# Side-chain changes in a minibinder for a GRAM domain-containing protein

The target was a GRAM domain-containing protein from Bacillales.

Target sequence: MTWLAAQPYYKVQREVSGLEQKTVVHDRTMYLYPDKIATERRQFPIGDVFDMSYRKMGGEGGMLYFHTKQGVYSYMVKDDPRNFIGAFKELVAGK

Starting binder sequence: SPEARLRQRIFFRRTIVLAAILERVGRAAGMSELEIMRAFMRRIRALARELGVDYIFPDNDND

Predicted complex (target, then binder):
């Protein structure tokens, strides 16, 4: 199944190795399909997602929020996800 | 539910104000982007609890 839009996001993890402690960034991608949004570890049926919001924070990136039946899910993004949000809103409006 | 959706929208609007304050104060204090983000994450958890919003960081721990 071909995705309609893709959005890079990341996870920050602190790792300890020997005498050193360092921050590791894991790059990931979420995908918008006609019926769902798929992330690394979760899938959100489109009907469960009421809206998406973005808050720029600390430079060029920020937090992408999913407003869902289960609550608010947040994802860290490096760039403004306006194209991904736009694709989602267009999909919901077209239904 | 309509009440849950309203609480989520109020939560988001409050996070806009909080982010602006923390970004301004944090930059003035010489905080890095990551330090500001971490402070913001701590504050929005508290705000979510105050407003009764289930707030989830799905990829920050084991997700």
């Amino acid at each position: 199944m071909t995705w309609l839009a893709a959005q890079p996001y990341y996870k920050v993890q602190r790792e300890v190795s020997g005498l050193e402690q360092k921050t590791v960034v894991h790059d990931r991608t979420m995908y918008l399909y006609p019926d769902k949004i798929a992330t690394e570890r979760r899938q959100f049926p489109i009907g469960d997602v009421f809206d998406m919001s973005y808050r720029k924070m600390g430079g060029e990136g920020g937090m992408l929020y999913f407003h869902t039946k289960q609550g608010v899910y947040s994802y860290m993004v490096k760039d403004d996800p306006r194209n991904f949000i736009g694709a989602f809103k267009e999909l919901v409006a077209g239904k | 539910s309509p009440e849950a959706r309203l609480r989520q929208r109020i939560f988001f609007r409050r996070t806009i104000v909080l982010a602006a304050i923390l970004e301004r104060v944090g930059r003035a204090a010489g905080m890095s982007e990551l330090e500001i983000m971490r402070a913001f994450m701590r504050r929005i958890r508290a705000l979510a609890r105050e407003l009764g919003v289930d707030y989830i960081f799905p990829d920050n721990d084991n997700d």

All structures and effects on binding described here were computed, and none was measured experimentally.

## Round 1: I44R

I44R, in the binder's second helix, was predicted to diminish binding and was dropped. Ile44 had grazed target Met63 and Tyr65, whereas the arginine variant could not be placed reliably on the target. A long, charged side chain may have suited this largely nonpolar patch poorly.

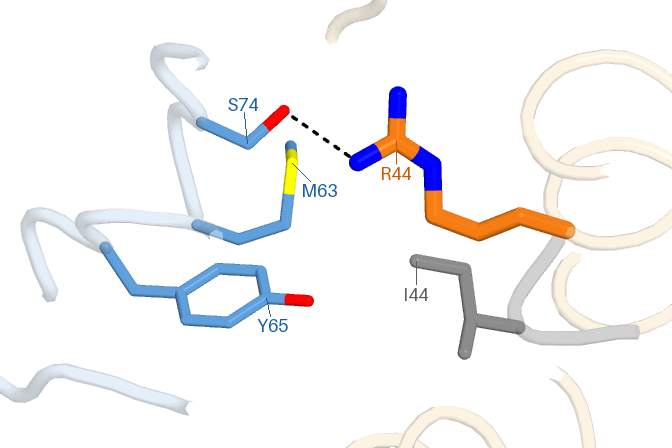
I44R near target Met63, Tyr65 and Ser74, with the old side chain gray, the new one orange and target residues blue. Here and below, any dashes link polar atoms that lie close in one sampled model; a bond that most other predictions lack is treated as absent in the text.

## Round 2: D54E

The loop change D54E left predicted binding about level and was not kept. Both acids hydrogen-bonded to target Val72 backbone to backbone, an interaction that needs no particular side chain. Binder Ile44 gained packing against target Tyr65, and binder Asp61 a salt bridge to target Lys11, without evident benefit.

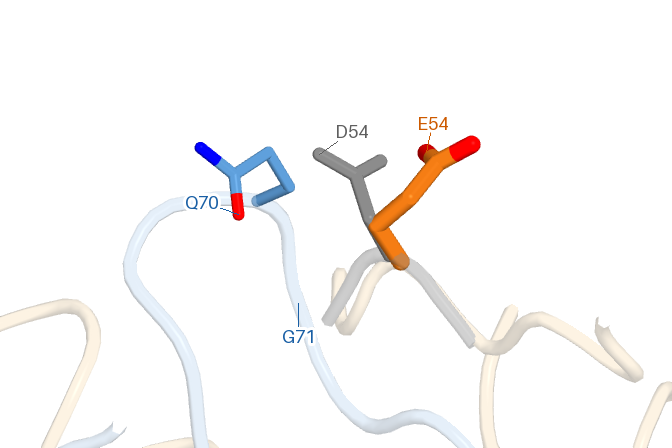
D54E beside target Gln70 and Gly71.

## Round 3: D59E

With D59E, the design was expected to bind much as before, so the start remained the current lead. Like aspartate, the loop glutamate hydrogen-bonded to target Tyr9 and Lys11. Its longer side chain added a salt bridge to target Arg28 and packing against Lys11, Arg41 and Tyr75. These richer contacts did not explain the flat result.

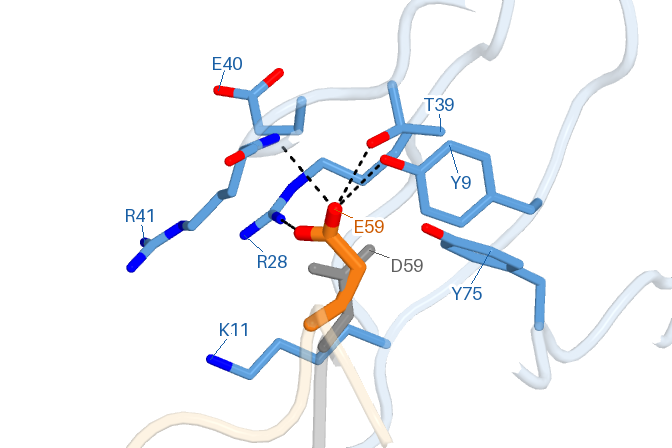
D59E among target Tyr9, Lys11, Arg28, Arg41 and Tyr75.

## Round 4: Y55L

Y55L, in the binder's strand, was predicted to boost binding, and this variant became the current lead. Tyr55 had lain against target Tyr65, Val72 and Ser74 and hydrogen-bonded to the serine. Leucine kept only the Val72 contact.

Elsewhere, binder Phe11 shifted from target Val72 to Tyr65, while binder Gln8 and Leu22 met target His67 and Met57, respectively. The smaller side chain may have let the first helix settle more favorably, outweighing the local losses.

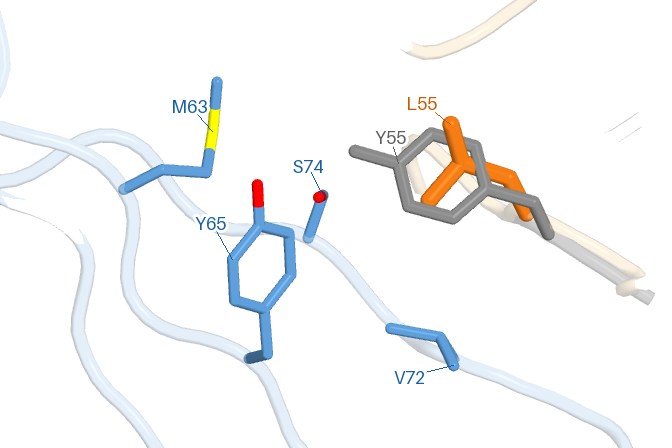
Y55L with target Met63, Tyr65, Val72 and Ser74.

## Round 5: F11V and D59Q

Together, F11V and D59Q were expected to make a much weaker binder, and both were discarded. In the current lead, Phe11 rested on target Tyr65 and Asp59 on target Lys11. The variant gave no dependable bound structure. Loss of the aromatic ring, the negative charge or both could have been responsible.

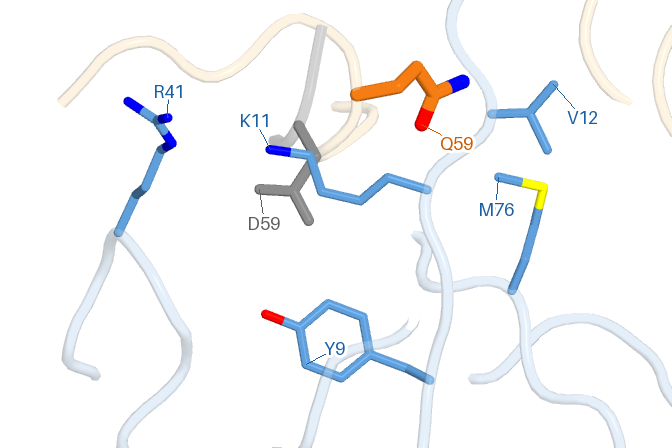
D59Q near target Tyr9, Lys11 and Arg41.

## Round 6: R5F and N60E

Pairing R5F with N60E made little difference to predicted binding, and neither was retained. Phenylalanine in the first helix leaned on target Phe50, as arginine had. In the tail, Asn60 had lacked a stable partner, and glutamate only brushed target Lys11. Binder Phe12 also gained contact with target Arg55.

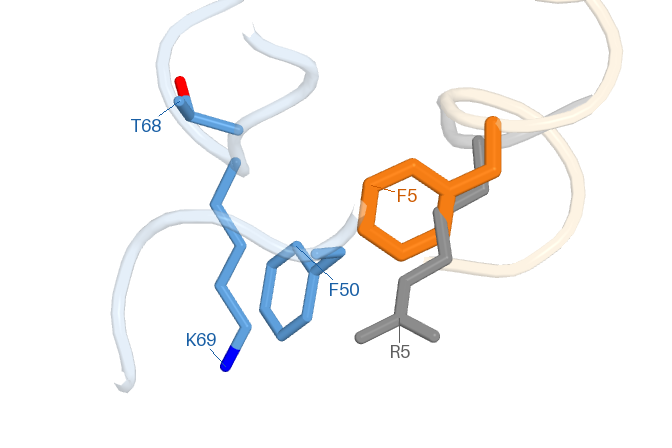
R5F beside target Phe50, Thr68 and Lys69.

## Round 7: D61E

D61E was computed to be roughly neutral, so the current lead stood. Asp61 had made no lasting contact, whereas glutamate formed a salt bridge with target Arg42. Meanwhile, binder Gln8 lost its packing against target His67. An ion pair on a loop may barely repay the cost of shedding water and restricting motion.

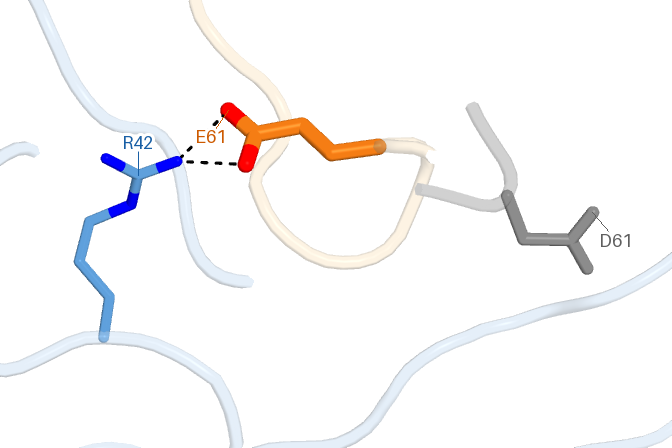
D61E near target Arg42, with the old binder superimposed on the new pose.

## Round 8: F40L and N60E

The variant carrying F40L and N60E was expected to be a weaker binder and was set aside. Phe40, in the second helix, had spanned target Met57 and Met63, but leucine reached only Met57. Binder Glu60 lightly touched target Met76. Binder Phe11 and Leu22 lost their respective contacts with target Tyr65 and Met57.

Aromatic rings pack well against methionine, so losing the ring was a plausible cause, although F40L was not tested alone.

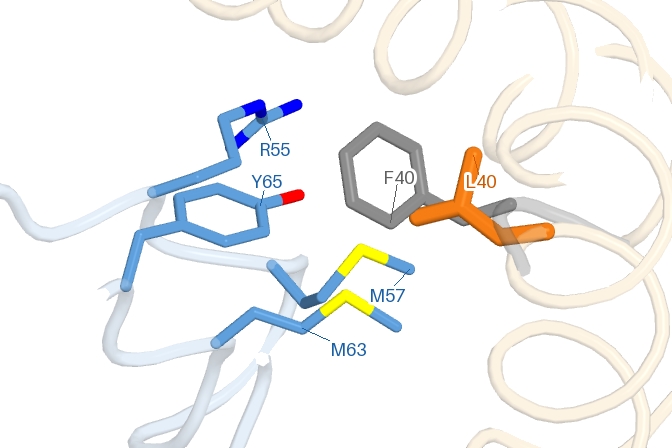
F40L among target Arg55, Met57, Met63 and Tyr65.

## Round 9: F12L

Predicted binding held steady with F12L, which was not adopted. From the first helix, Phe12 had covered target Ser53, Tyr54 and Tyr65, and leucine gave up only Tyr54. A smaller hydrophobic side chain apparently sufficed here.

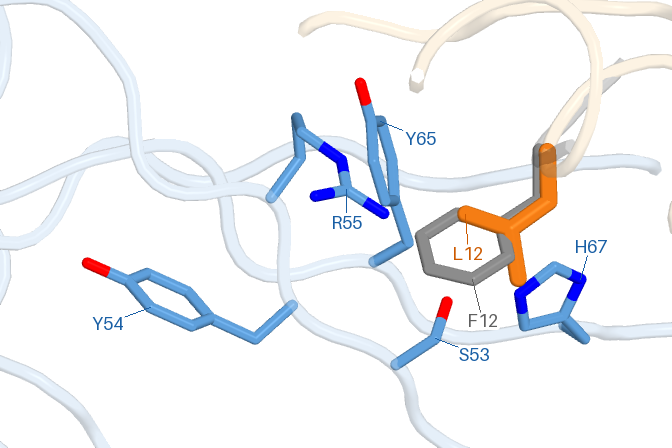
F12L against target Ser53, Tyr54 and Tyr65.

## Round 10: D54N and F57L

Combining D54N and F57L gave a binder of similar expected strength, leaving the current lead in place. Asn54 preserved the backbone pairing with target Val72 and added a hydrogen bond to the backbone of target Gln70. In the strand, Phe57 had contacted target Met63 and Ser74, while leucine merely skimmed Ser74. Binder Phe11 and Pro58 gained packing on target Val72 and Ser74, respectively. Gains and losses may have cancelled, or all been small.

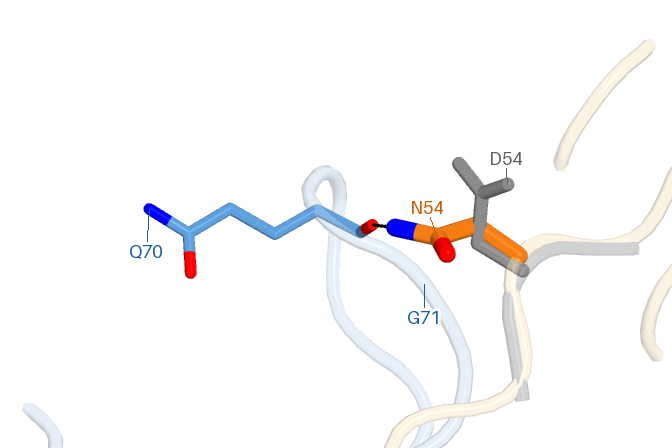
D54N next to target Gln70 and Gly71.

## Round 11: P58G

P58G was predicted to boost binding greatly and was carried into the current lead. Pro58, just past the binder's strand, had sat against target Arg42, Tyr73 and Tyr75. Glycine instead formed a backbone-to-backbone hydrogen bond with target Ser74. Proline has a constrained backbone and no amide hydrogen, so replacing it may have allowed the strand pairing to extend.

Nearby, binder Asp59 traded packing on target Lys11 for Arg41, also hydrogen-bonding to that arginine's backbone. Binder Phe11 regained target Val72, while binder Phe57 lost its packing against target Met63 and Ser74.

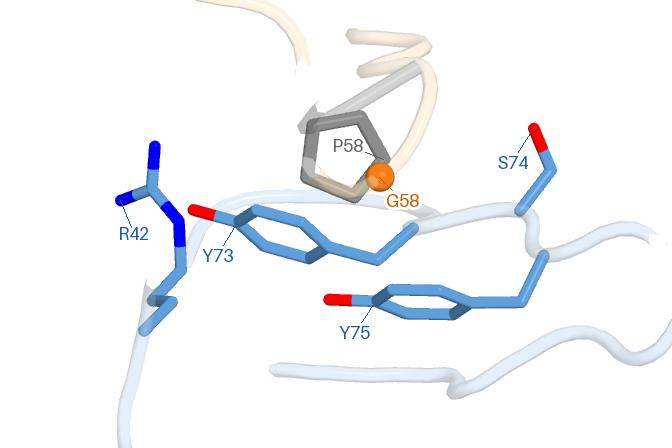
P58G alongside target Arg42, Tyr73, Ser74 and Tyr75.

## Round 12: E33D and I44S

With E33D and I44S, both in the second helix, the design was expected to be a much stronger binder and became the current lead. Local contacts explained little: Asp33 met target Gly58 as glutamate had, and Ser44 kept a faint contact with target Tyr65 while losing that with Met63.

In the first helix, Thr15 and the backbone of Phe12 gained hydrogen bonds to target Arg55, and Phe12 also packed against it. Binder Phe11 and Leu22 drew away from target Val72 and Met57, respectively. The helices may have reseated, but neither change could be credited alone.

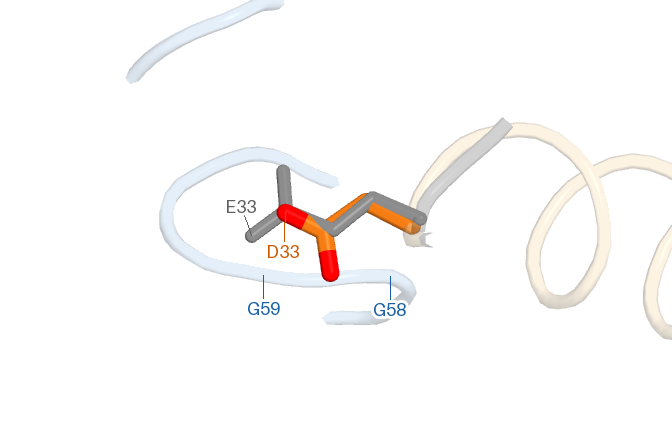
E33D beside target Gly58 and Gly59.

## Round 13: R5E and D54N

R5E with D54N scarcely altered predicted binding, and the pair was not kept. Binder Glu5 still lay against target Phe50, suggesting that charge mattered little there. Binder Asn54 again bonded to the backbone of target Gln70. Binder Glu23 gained a hydrogen bond to the backbone of target Gly59, while binder Asp59 lost packing against target Arg28.

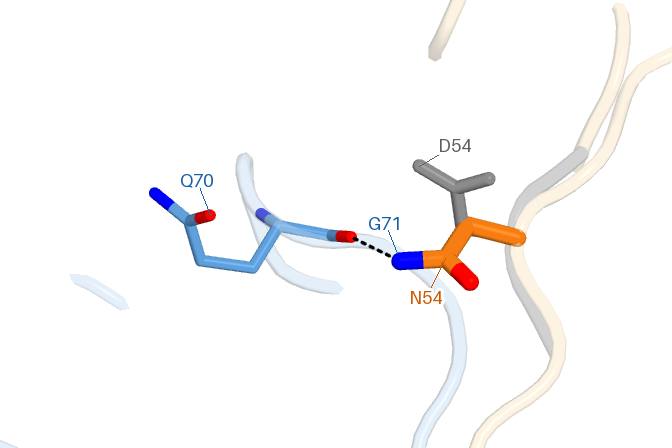
D54N with target Gln70 and Gly71.

## Round 14: L6R

L6R was predicted neither to boost nor to diminish binding and was left out. Neither side chain at this first-helix position engaged the target consistently, which probably explained the tolerance.

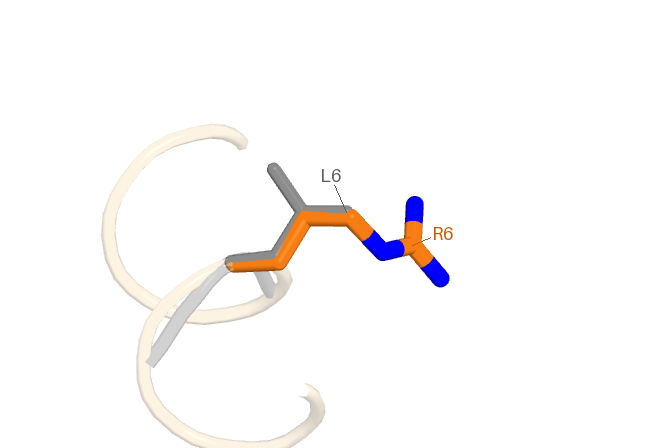
L6R, with no target residue near enough to show.

## Round 15: D63L

At the binder's C-terminus, D63L left expected binding about the same, and the current lead was retained. Aspartate had only marginal contact with target Arg41 and Arg42, and leucine found no regular partner. The acidic side chain seemed dispensable.

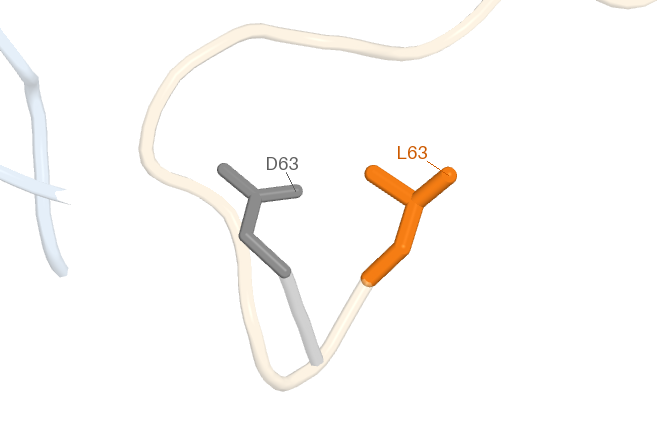
D63L, with the old binder overlaid on the new pose and no target residue close enough to draw.

## Round 16: R38V and D54S

The R38V and D54S variant was expected to be a comparable binder and was not taken forward. Valine in the second helix removed a positive charge near target Arg14 and grazed target Val12. However, binder Arg42 now approached Arg14, perhaps replacing one repulsion with another, and binder Leu34 lost contact with Val12. Binder Ser54 maintained the backbone pairing with target Val72.

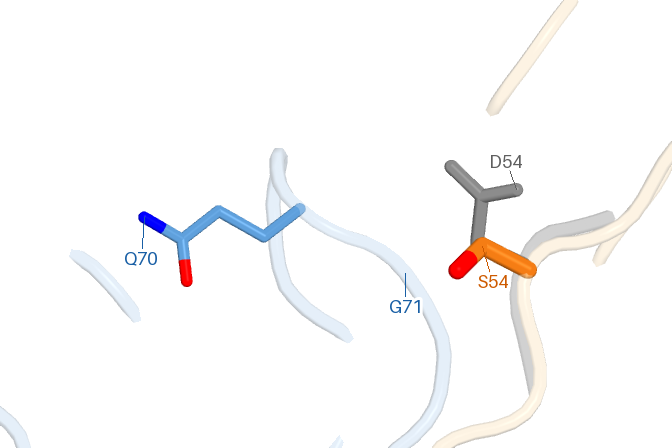
D54S near target Gln70 and Gly71.

## Round 17: N60E

On its own, N60E had no appreciable predicted effect and was not adopted. The loop's hydrogen bond to target Lys11 became a salt bridge, apparently an even trade. This pointed toward F40L as the liability in round 8, although the surrounding sequence had since changed.

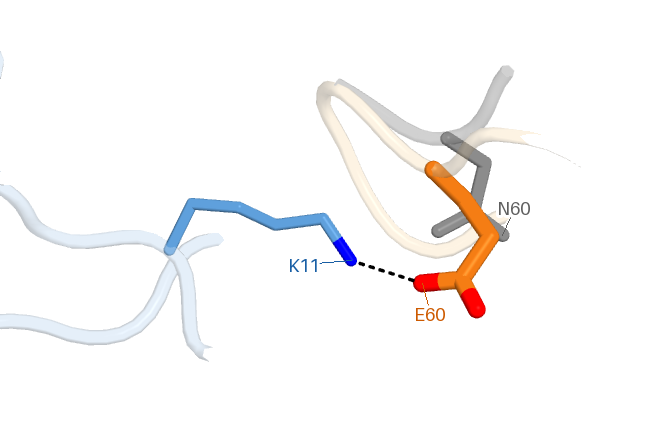
N60E beside target Lys11.

## What the target wants from a binder

The best design was that of round 12, which carried E33D, I44S, Y55L and P58G. Its interface was modelled with confidence, and it was expected to be a much stronger binder than the start.

Final binder sequence: SPEARLRQRIFFRRTIVLAAILERVGRAAGMSDLEIMRAFMRRSRALARELGVDLIFGDNDND

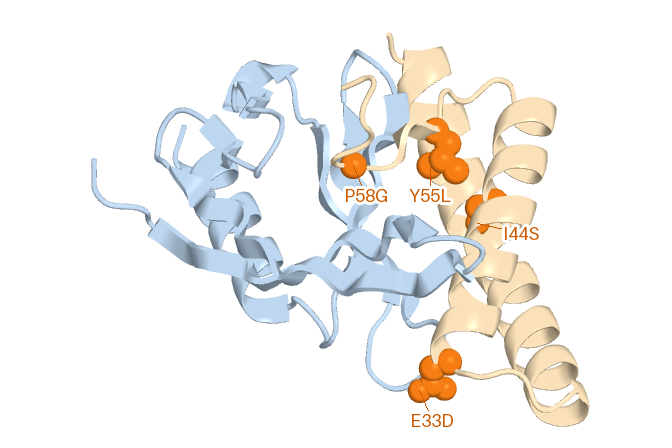
The final complex, with the target pale blue, the binder pale orange and side chains that differ from the start as orange spheres.

The predictions favored backbone pairing of binder positions 54, 56 and 58 with target Val72 and Ser74. Leucine was preferred to tyrosine at 55 and glycine to proline at 58, while 54 accepted several polar residues.

They also favored hydrophobic cover from the helices, with binder Phe11 and Phe12 on target Tyr65 and binder Ile36, Met37, Phe40 and Met41 over the target's methionine patch. Leucine served at 12, but variants that shrank 11 or 40 fared worse, each alongside another change. Binder Gln8, Thr15 and Asp59 supplied polar links to target His67, Arg55 and Arg28, respectively.

At binder position 44, arginine was disfavored, whereas serine together with Asp33 was strongly favored. Extra salt bridges from the binder's tail brought no clear predicted gain.